The nanobody covers a patch of strands and loops on a SnoaL-like domain-containing protein from Xylariales. One stretch of this surface offers leucines, prolines, a histidine and accessible backbone groups, while a neighboring stretch mixes valines with charged side chains. No binding measurements enter this account, and every structure and outcome is a prediction.

Target sequence: MAAPQETSSSLAQKKLKTREFYQSYLDACNDQDWDRMQQFYALPHVLVDGEPRTPSQLIERAKSMVAGFADWRLEIWHFAVDGDLIYVHLKLGGTHTAAFHGVEPTGRRVDTTEFALYRLVDGKFVEIWPMLNMEAVMSQIQ

Starting nanobody: EVQLVESGGGLVQAGGSLRLSCVASGITSNSVQMAWYRQPPGNERDWVATIILGRPFYADSVKGRFTVSRDNAKNTLYLQMNSLEPEDTATYYCWDGLHEIWGQGTLVTVSS

The predicted pose of the binder on its target:
């Protein structure tokens, strides 16, 4: 005999609340509010692809993107939650307005996608699997 | 109220060993990072070791000599320090990432 299970309404509410939390993280990223963005990361390290990185290192990566694409923006395309894992498919892009990875500004628009997983524990990201395909970005600005 | 109390520091000859303990009093979550930092005399605090999701990670300067471990039932973080060098002389601090608090520190002096 199975134990009582959470209602579909309770699971949908958890997904909505988690999506709202993740959106607030994206809002910090999109506002380029580095201090607010940093508050989402576990201290002293987040595991990124299994390797420890400081929040400052994660933010420097974000700064690198916006240095080439000042309007760099991320949007949720598809979203799922299972336990403490967030599964997200992002739409992202920007306009190439400054030197980026050795390429002088072209004025071209980049539009691409990223799958990413996040482990959320006690209101902090403790582990991240970012999967941005940089070749897709670079091919659009050559 | 959550407090961190380090112990186990002292004077040791180069090549020797010490084991530091950090006991967390109060309620703390097993899922947040606890870490060791050290502050050499006249310098800033440097990260030494942490446990993330049950996996240990180390600063390059201590890899192979130091071992971090955690006993979640006792809310205690340990640092086993072997093959100590004079450059390891520092006050060692425990850090709790959830509450963003420091312990008071325990002094380790390594004599040549």
């Amino acid at each position: 005999m199975a134990a009582p299970q959470e209602t579909s309404s309770s699971l949908a509410q958890k997904k909505l609340k988690t999506r709202e939390f993740y959106q607030s993280y994206l809002d910090a990223c999109n506002d380029q509010d580095w201090d607010r963005m940093q508050q989402f990361y576990a201290l002293p390290h987040v595991l990124v692809d299994g390797e420890p990185r400081t929040p400052s290192q994660l933010i420097e990566r974000a700064k690198s993107m916006v240095a080439g694409f000042a309007d760099w923006r991320l949007e949720i395309w598809h979203f799922a939650v299972d336990g403490d894992l967030i599964y997200v498919h992002l739409k992202l892009g920007g306009t190439h307005t400054a030197a980026f990875h050795g390429v002088e500004p072209t004025g071209r628009r980049v539009d691409t996608t990223e799958f990413a997983l996040y482990r959320l524990v006690d209101g902090k990201f403790v582990e991240i699997w970012p999967m941005l395909n940089m070749e897709a970005v670079m091919s659009q600005i050559q | 109220e959550v407090q961190l109390v380090e112990s186990g520091g002292g004077l040791v000859q180069a090549g020797g060993s010490l084991r530091l303990s950090c006991v967390a009093s109060g309620i703390t979550s097993n899922s947040v990072q606890m870490a060791w930092y050290r502050q050499p005399p006249g310098n800033e605090r440097d990260w030494v070791a942490t446990i993330i999701l049950g996996r240990p990670f180390y600063a390059d300067s201590v890899k192979g000599r130091f071992t971090v471990s955690r006993d979640n039932a006792k809310n205690t973080l340990y640092l086993q320090m072997n093959s100590l060098e004079p450059e390891d002389t520092a006050t060692y601090y425990c850090w709790d990432g959830l509450h963003e608090i420091w312990g008071q520190g325990t002094l380790v002096t390594v004599s040549s």

Numbering runs sequentially along each chain and follows no antibody scheme. At the start, binder Q33 and A35 in CDR1 meet target P44, and framework W47 rests against target H45. CDR2 spreads over target L47 and its neighbors, while in CDR3 W95 lies against target L43 and P44, and L98 reaches target D122. This design is the current lead until a mutant improves on it, and each mutation is made on the lead of the moment.

The first mutant is F57Y, in CDR2, where the phenylalanine lies against target L47 and P52. Predicted affinity falls. The mutant has no reliably modelled binding position, so its contacts are unknown. The only addition is a hydroxyl, which may be poorly suited to a nonpolar leucine and proline surface.

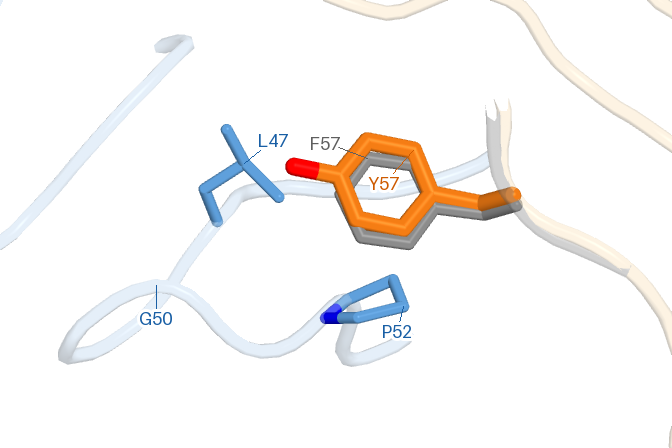
F57Y beside target L47, G50 and P52, with the old side chain in gray, the new one in orange and target residues in blue. Dashes in these pictures mark polar contacts in a single prediction; a bond that most other predictions lack is treated as absent in the text.

T50I changes a CDR2 threonine that only grazes target P44 and H45. The mutation is computed to be unfavorable, and the placement of the nanobody becomes uncertain. Isoleucine keeps the branching of threonine but trades its hydroxyl for a larger nonpolar group, so either crowding or lost polarity could be responsible.

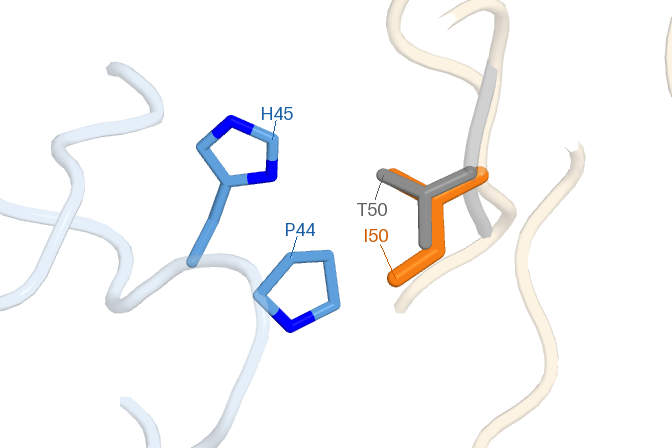
T50I superimposed on the lead's pose, with target P44 and H45.

T50L puts leucine in place of the same threonine, at the margin of target P44 and H45. Predicted affinity drops sharply, and no dependable complex emerges. Both replacements are bulkier and lack a hydroxyl, which suggests that this position suits a small polar residue.

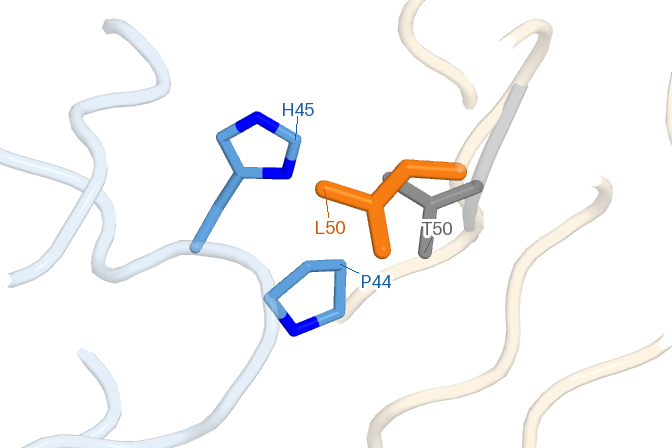
T50L overlaid on the lead's pose, near target P44 and H45.

In CDR1, S31Y replaces a serine that makes no consistent contact with the target. This mutant is expected to be a weaker binder. The tyrosine does reach target V121, so the contacts do not explain the result. An extra contact need not improve a design, and S31 stays.

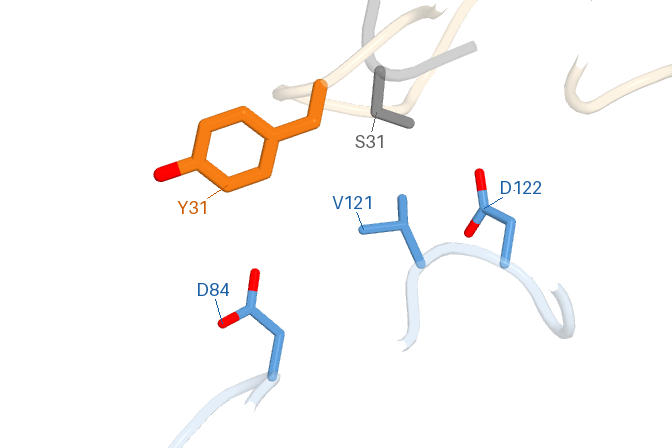
S31Y with target D84, V121 and D122.

L53M alters the CDR2 leucine that sits against target R119, V126 and E127. It is predicted to diminish binding greatly, and the bound arrangement is left unresolved. A compact, branched leucine may fit the valine and the carbon stems of the charged residues better than a flexible methionine does.

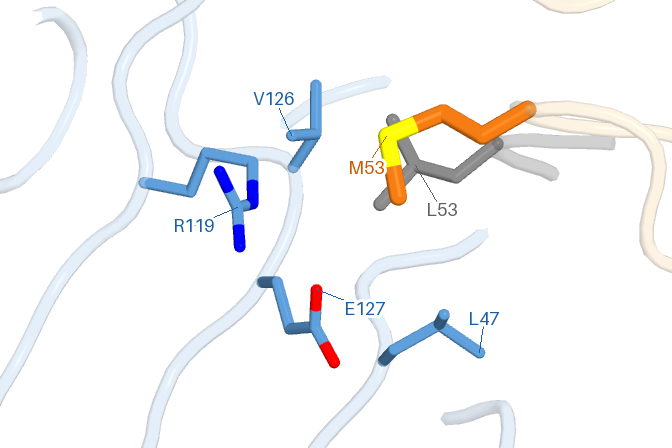
L53M placed on the lead's pose, among target L47, R119, V126 and E127.

Q33Y replaces the CDR1 glutamine that touches target P44 and hydrogen bonds to the backbone of target H45. The change is computed to be strongly unfavorable. No trustworthy contacts can be read from the model, but a rigid aromatic ring probably cannot reproduce the way a slender amide approaches the target backbone.

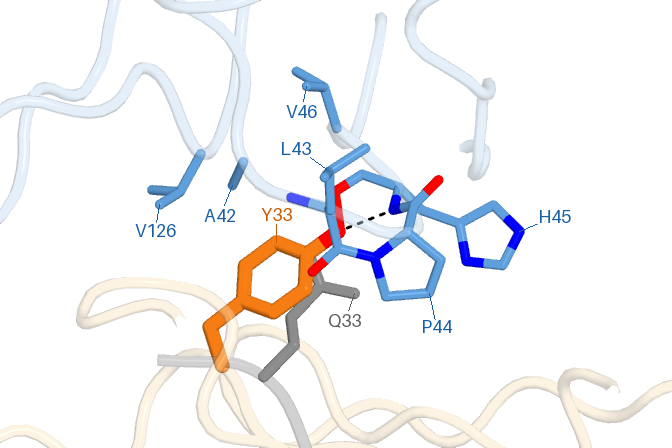
Q33Y with target A42, L43, P44, H45, V46 and V126.

E100N shortens and neutralizes a CDR3 glutamate that just brushes target L43. Predicted affinity falls steeply, and the nanobody finds no well-defined position. So faint a contact does not account for the loss, though the negative charge may matter over a longer range.

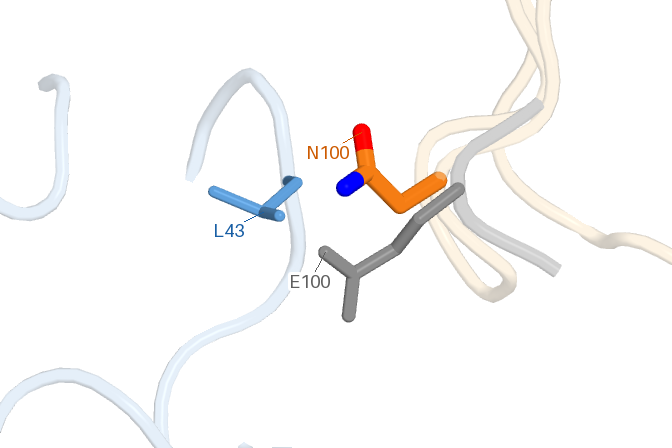
E100N superimposed on the lead's pose, beside target L43.

E100V puts a nonpolar side chain in place of that glutamate, at the edge of target L43. The result is expected to be a much weaker binder, again with uncertain geometry. Polar and nonpolar replacements both fare badly, which points to the charge or reach of glutamate as the useful feature.

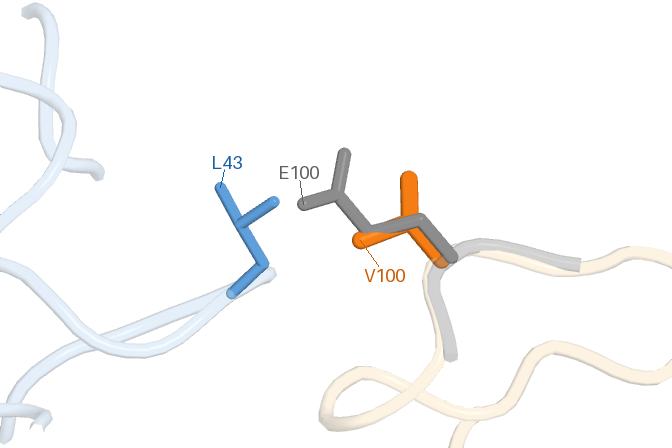
E100V overlaid on the lead's pose, next to target L43.

G97A adds a methyl group to a CDR3 glycine that makes only glancing contact with target L43. The mutation is predicted to boost binding. Alanine itself still hardly meets L43, but binder T50 gains a hydrogen bond to target H45, and binder W95 gains one to the backbone of target L43. Alanine allows fewer backbone conformations than glycine, so it may steady CDR3 and help its neighbors settle. The G97A mutant becomes the current lead.

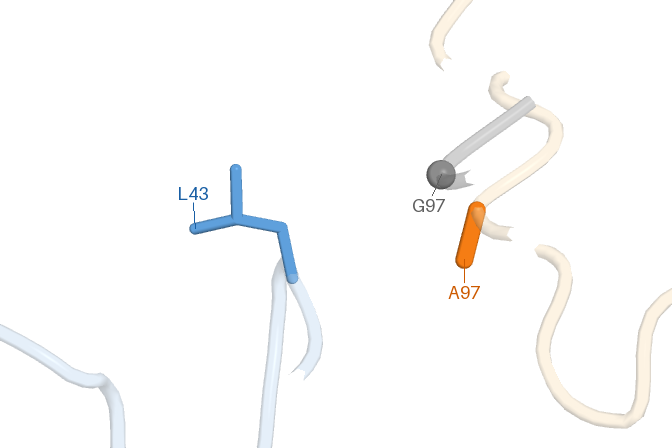
G97A with target L43.

On this background, L98H exchanges the CDR3 leucine that rests on target D122. Predicted affinity falls. Histidine keeps that contact and adds a hydrogen bond to D122, but the bond from binder W95 to the target L43 backbone disappears. The local gain may come at the price of a shifted loop, and the lead is unchanged.

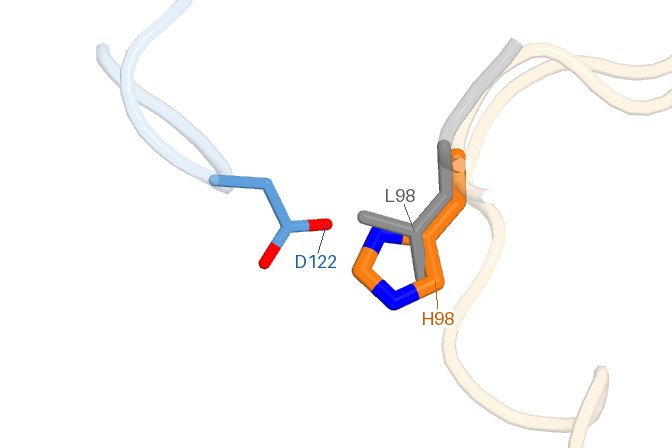
L98H beside target D122.

F57M removes the CDR2 aromatic ring that covers target L47 and P52. It is computed to be highly unfavorable, and the complex cannot be modelled with confidence. Taken with F57Y, this suggests that the site prefers a side chain that is both flat and wholly nonpolar.

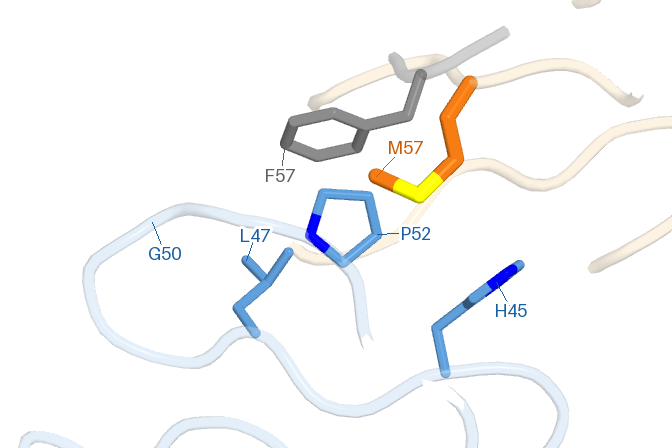
F57M with target H45, L47, G50 and P52.

I52Y enlarges the CDR2 isoleucine that contacts target L47 in the current lead. The mutation is predicted to diminish binding severely. Its new contacts cannot be assigned reliably, though a plausible explanation is that tyrosine is too large for the space that isoleucine fills against the leucine.

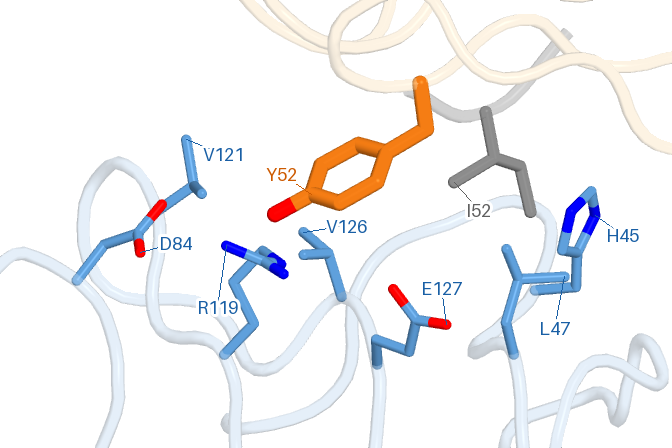
I52Y among target H45, L47, D84, R119, V121, V126 and E127.

L98K introduces a positive charge where the CDR3 leucine leans on target D122. Predicted affinity rises. Lysine stays against D122, with no salt bridge or hydrogen bond modelled between them. Its long carbon stem probably preserves the contact while its charge complements the aspartate, something a mostly neutral histidine would do less well. The current lead is now G97A/L98K.

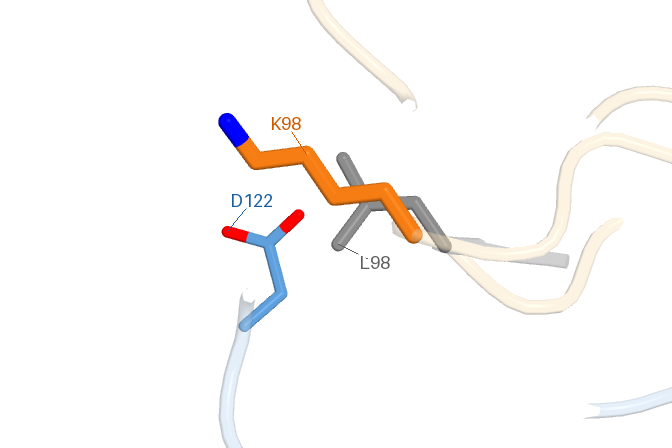
L98K next to target D122.

A97Q lengthens the CDR3 alanine that skims target L43. This mutant is expected to be a stronger binder. Glutamine reaches target A42, and binder W95 regains close contact with target L43. The longer side chain seems to fill space that alanine leaves open, while still restraining the backbone more than glycine. Q97 is carried forward with K98 in the current lead.

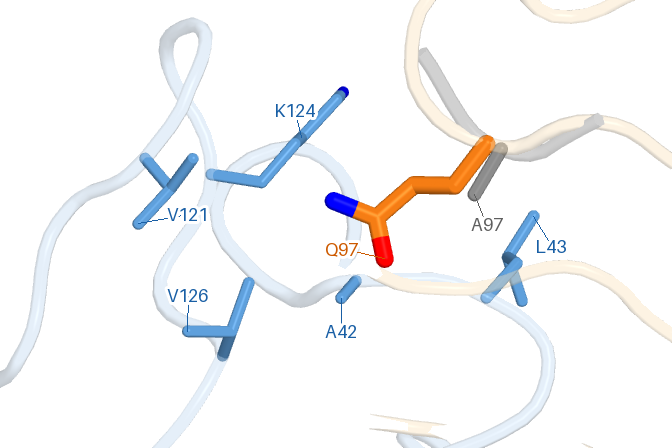
A97Q with target A42, L43, V121, K124 and V126.

Q97F swaps that glutamine, which lies against target A42, for an aromatic residue. Predicted affinity falls a long way, and no convincing bound arrangement remains. Room for a flexible glutamine is apparently not enough for a broad, rigid ring, although loss of the amide could also contribute.

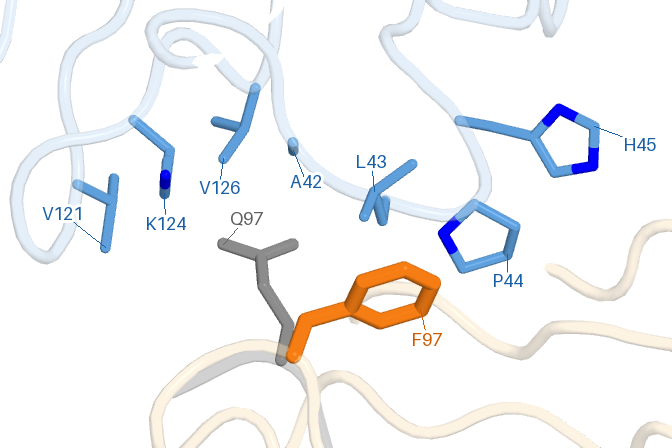
Q97F placed on the lead's pose, with target A42, L43, P44, H45, V121, K124 and V126.

Q97E keeps the shape of the glutamine against target A42 but turns its amide into a carboxylate. The change is computed to be unfavorable. Glutamate touches both target A42 and L43, so lost contact is not the explanation. The cost may lie in partly burying a charge beside these nonpolar residues, and Q97 is retained.

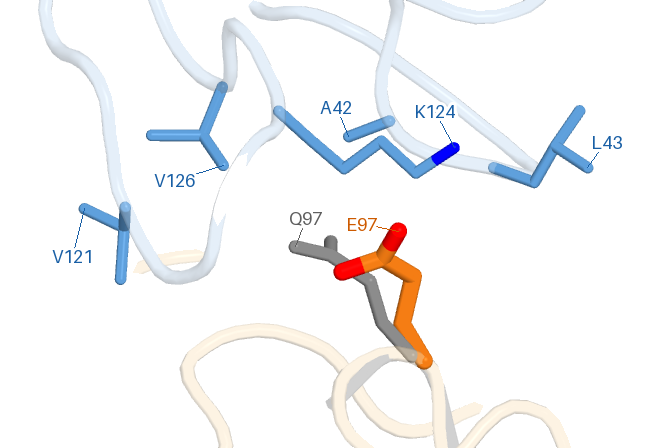
Q97E with target A42, L43, V121, K124 and V126.

The best design overall is G97Q/L98K relative to the starting nanobody, and it is expected to be a far stronger binder, with a confidently modelled interface.

Final sequence: EVQLVESGGGLVQAGGSLRLSCVASGITSNSVQMAWYRQPPGNERDWVATIILGRPFYADSVKGRFTVSRDNAKNTLYLQMNSLEPEDTATYYCWDQKHEIWGQGTLVTVSS

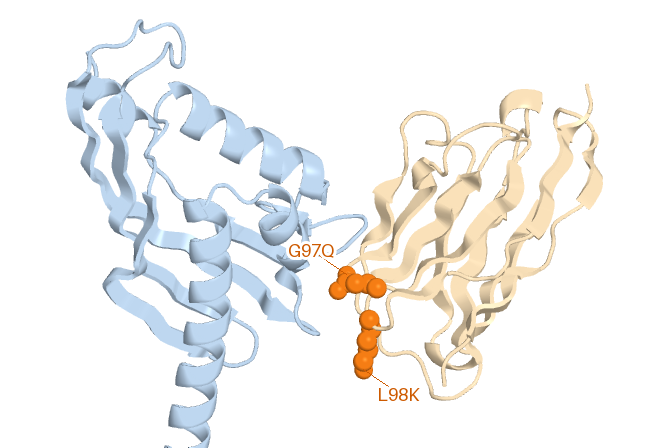
The whole final complex, with the target in pale blue, the binder in pale orange and the changed side chains, Q97 and K98, as orange spheres.

The predictions favor a binder that surrounds the target loop from A42 to H45 with nonpolar contacts and hydrogen bonds to its backbone. In the final model, binder Q33, A35, Y37 and W47 gather around target P44, and W47 also covers target H45. Binder Q33 bonds to the backbone of target L43 and H45, while W95 both lies against L43 and bonds to its backbone. Glutamine is preferred over tyrosine at binder position 33, and a small polar threonine over larger aliphatic residues at 50.

Along the target strands, the predictions favor the existing nonpolar shapes of CDR2: I52 on target L47, F57 on target L47 and P52, and L53 against target R119 and E127. Binder R55 adds a hydrogen bond to the backbone of target G50. In CDR3, they favor a neutral, flexible glutamine at 97 against target A42, a lysine at 98 beside target D122, and a glutamate at 100, which forms a salt bridge with target K124 in the final model.

The binder changes predicted to be best avoided are new aromatic rings at 31, 33, 52 or 97, methionine at 53 or 57, a hydroxyl on the ring at 57, histidine at 98, a negative charge at 97 and loss of the glutamate at 100.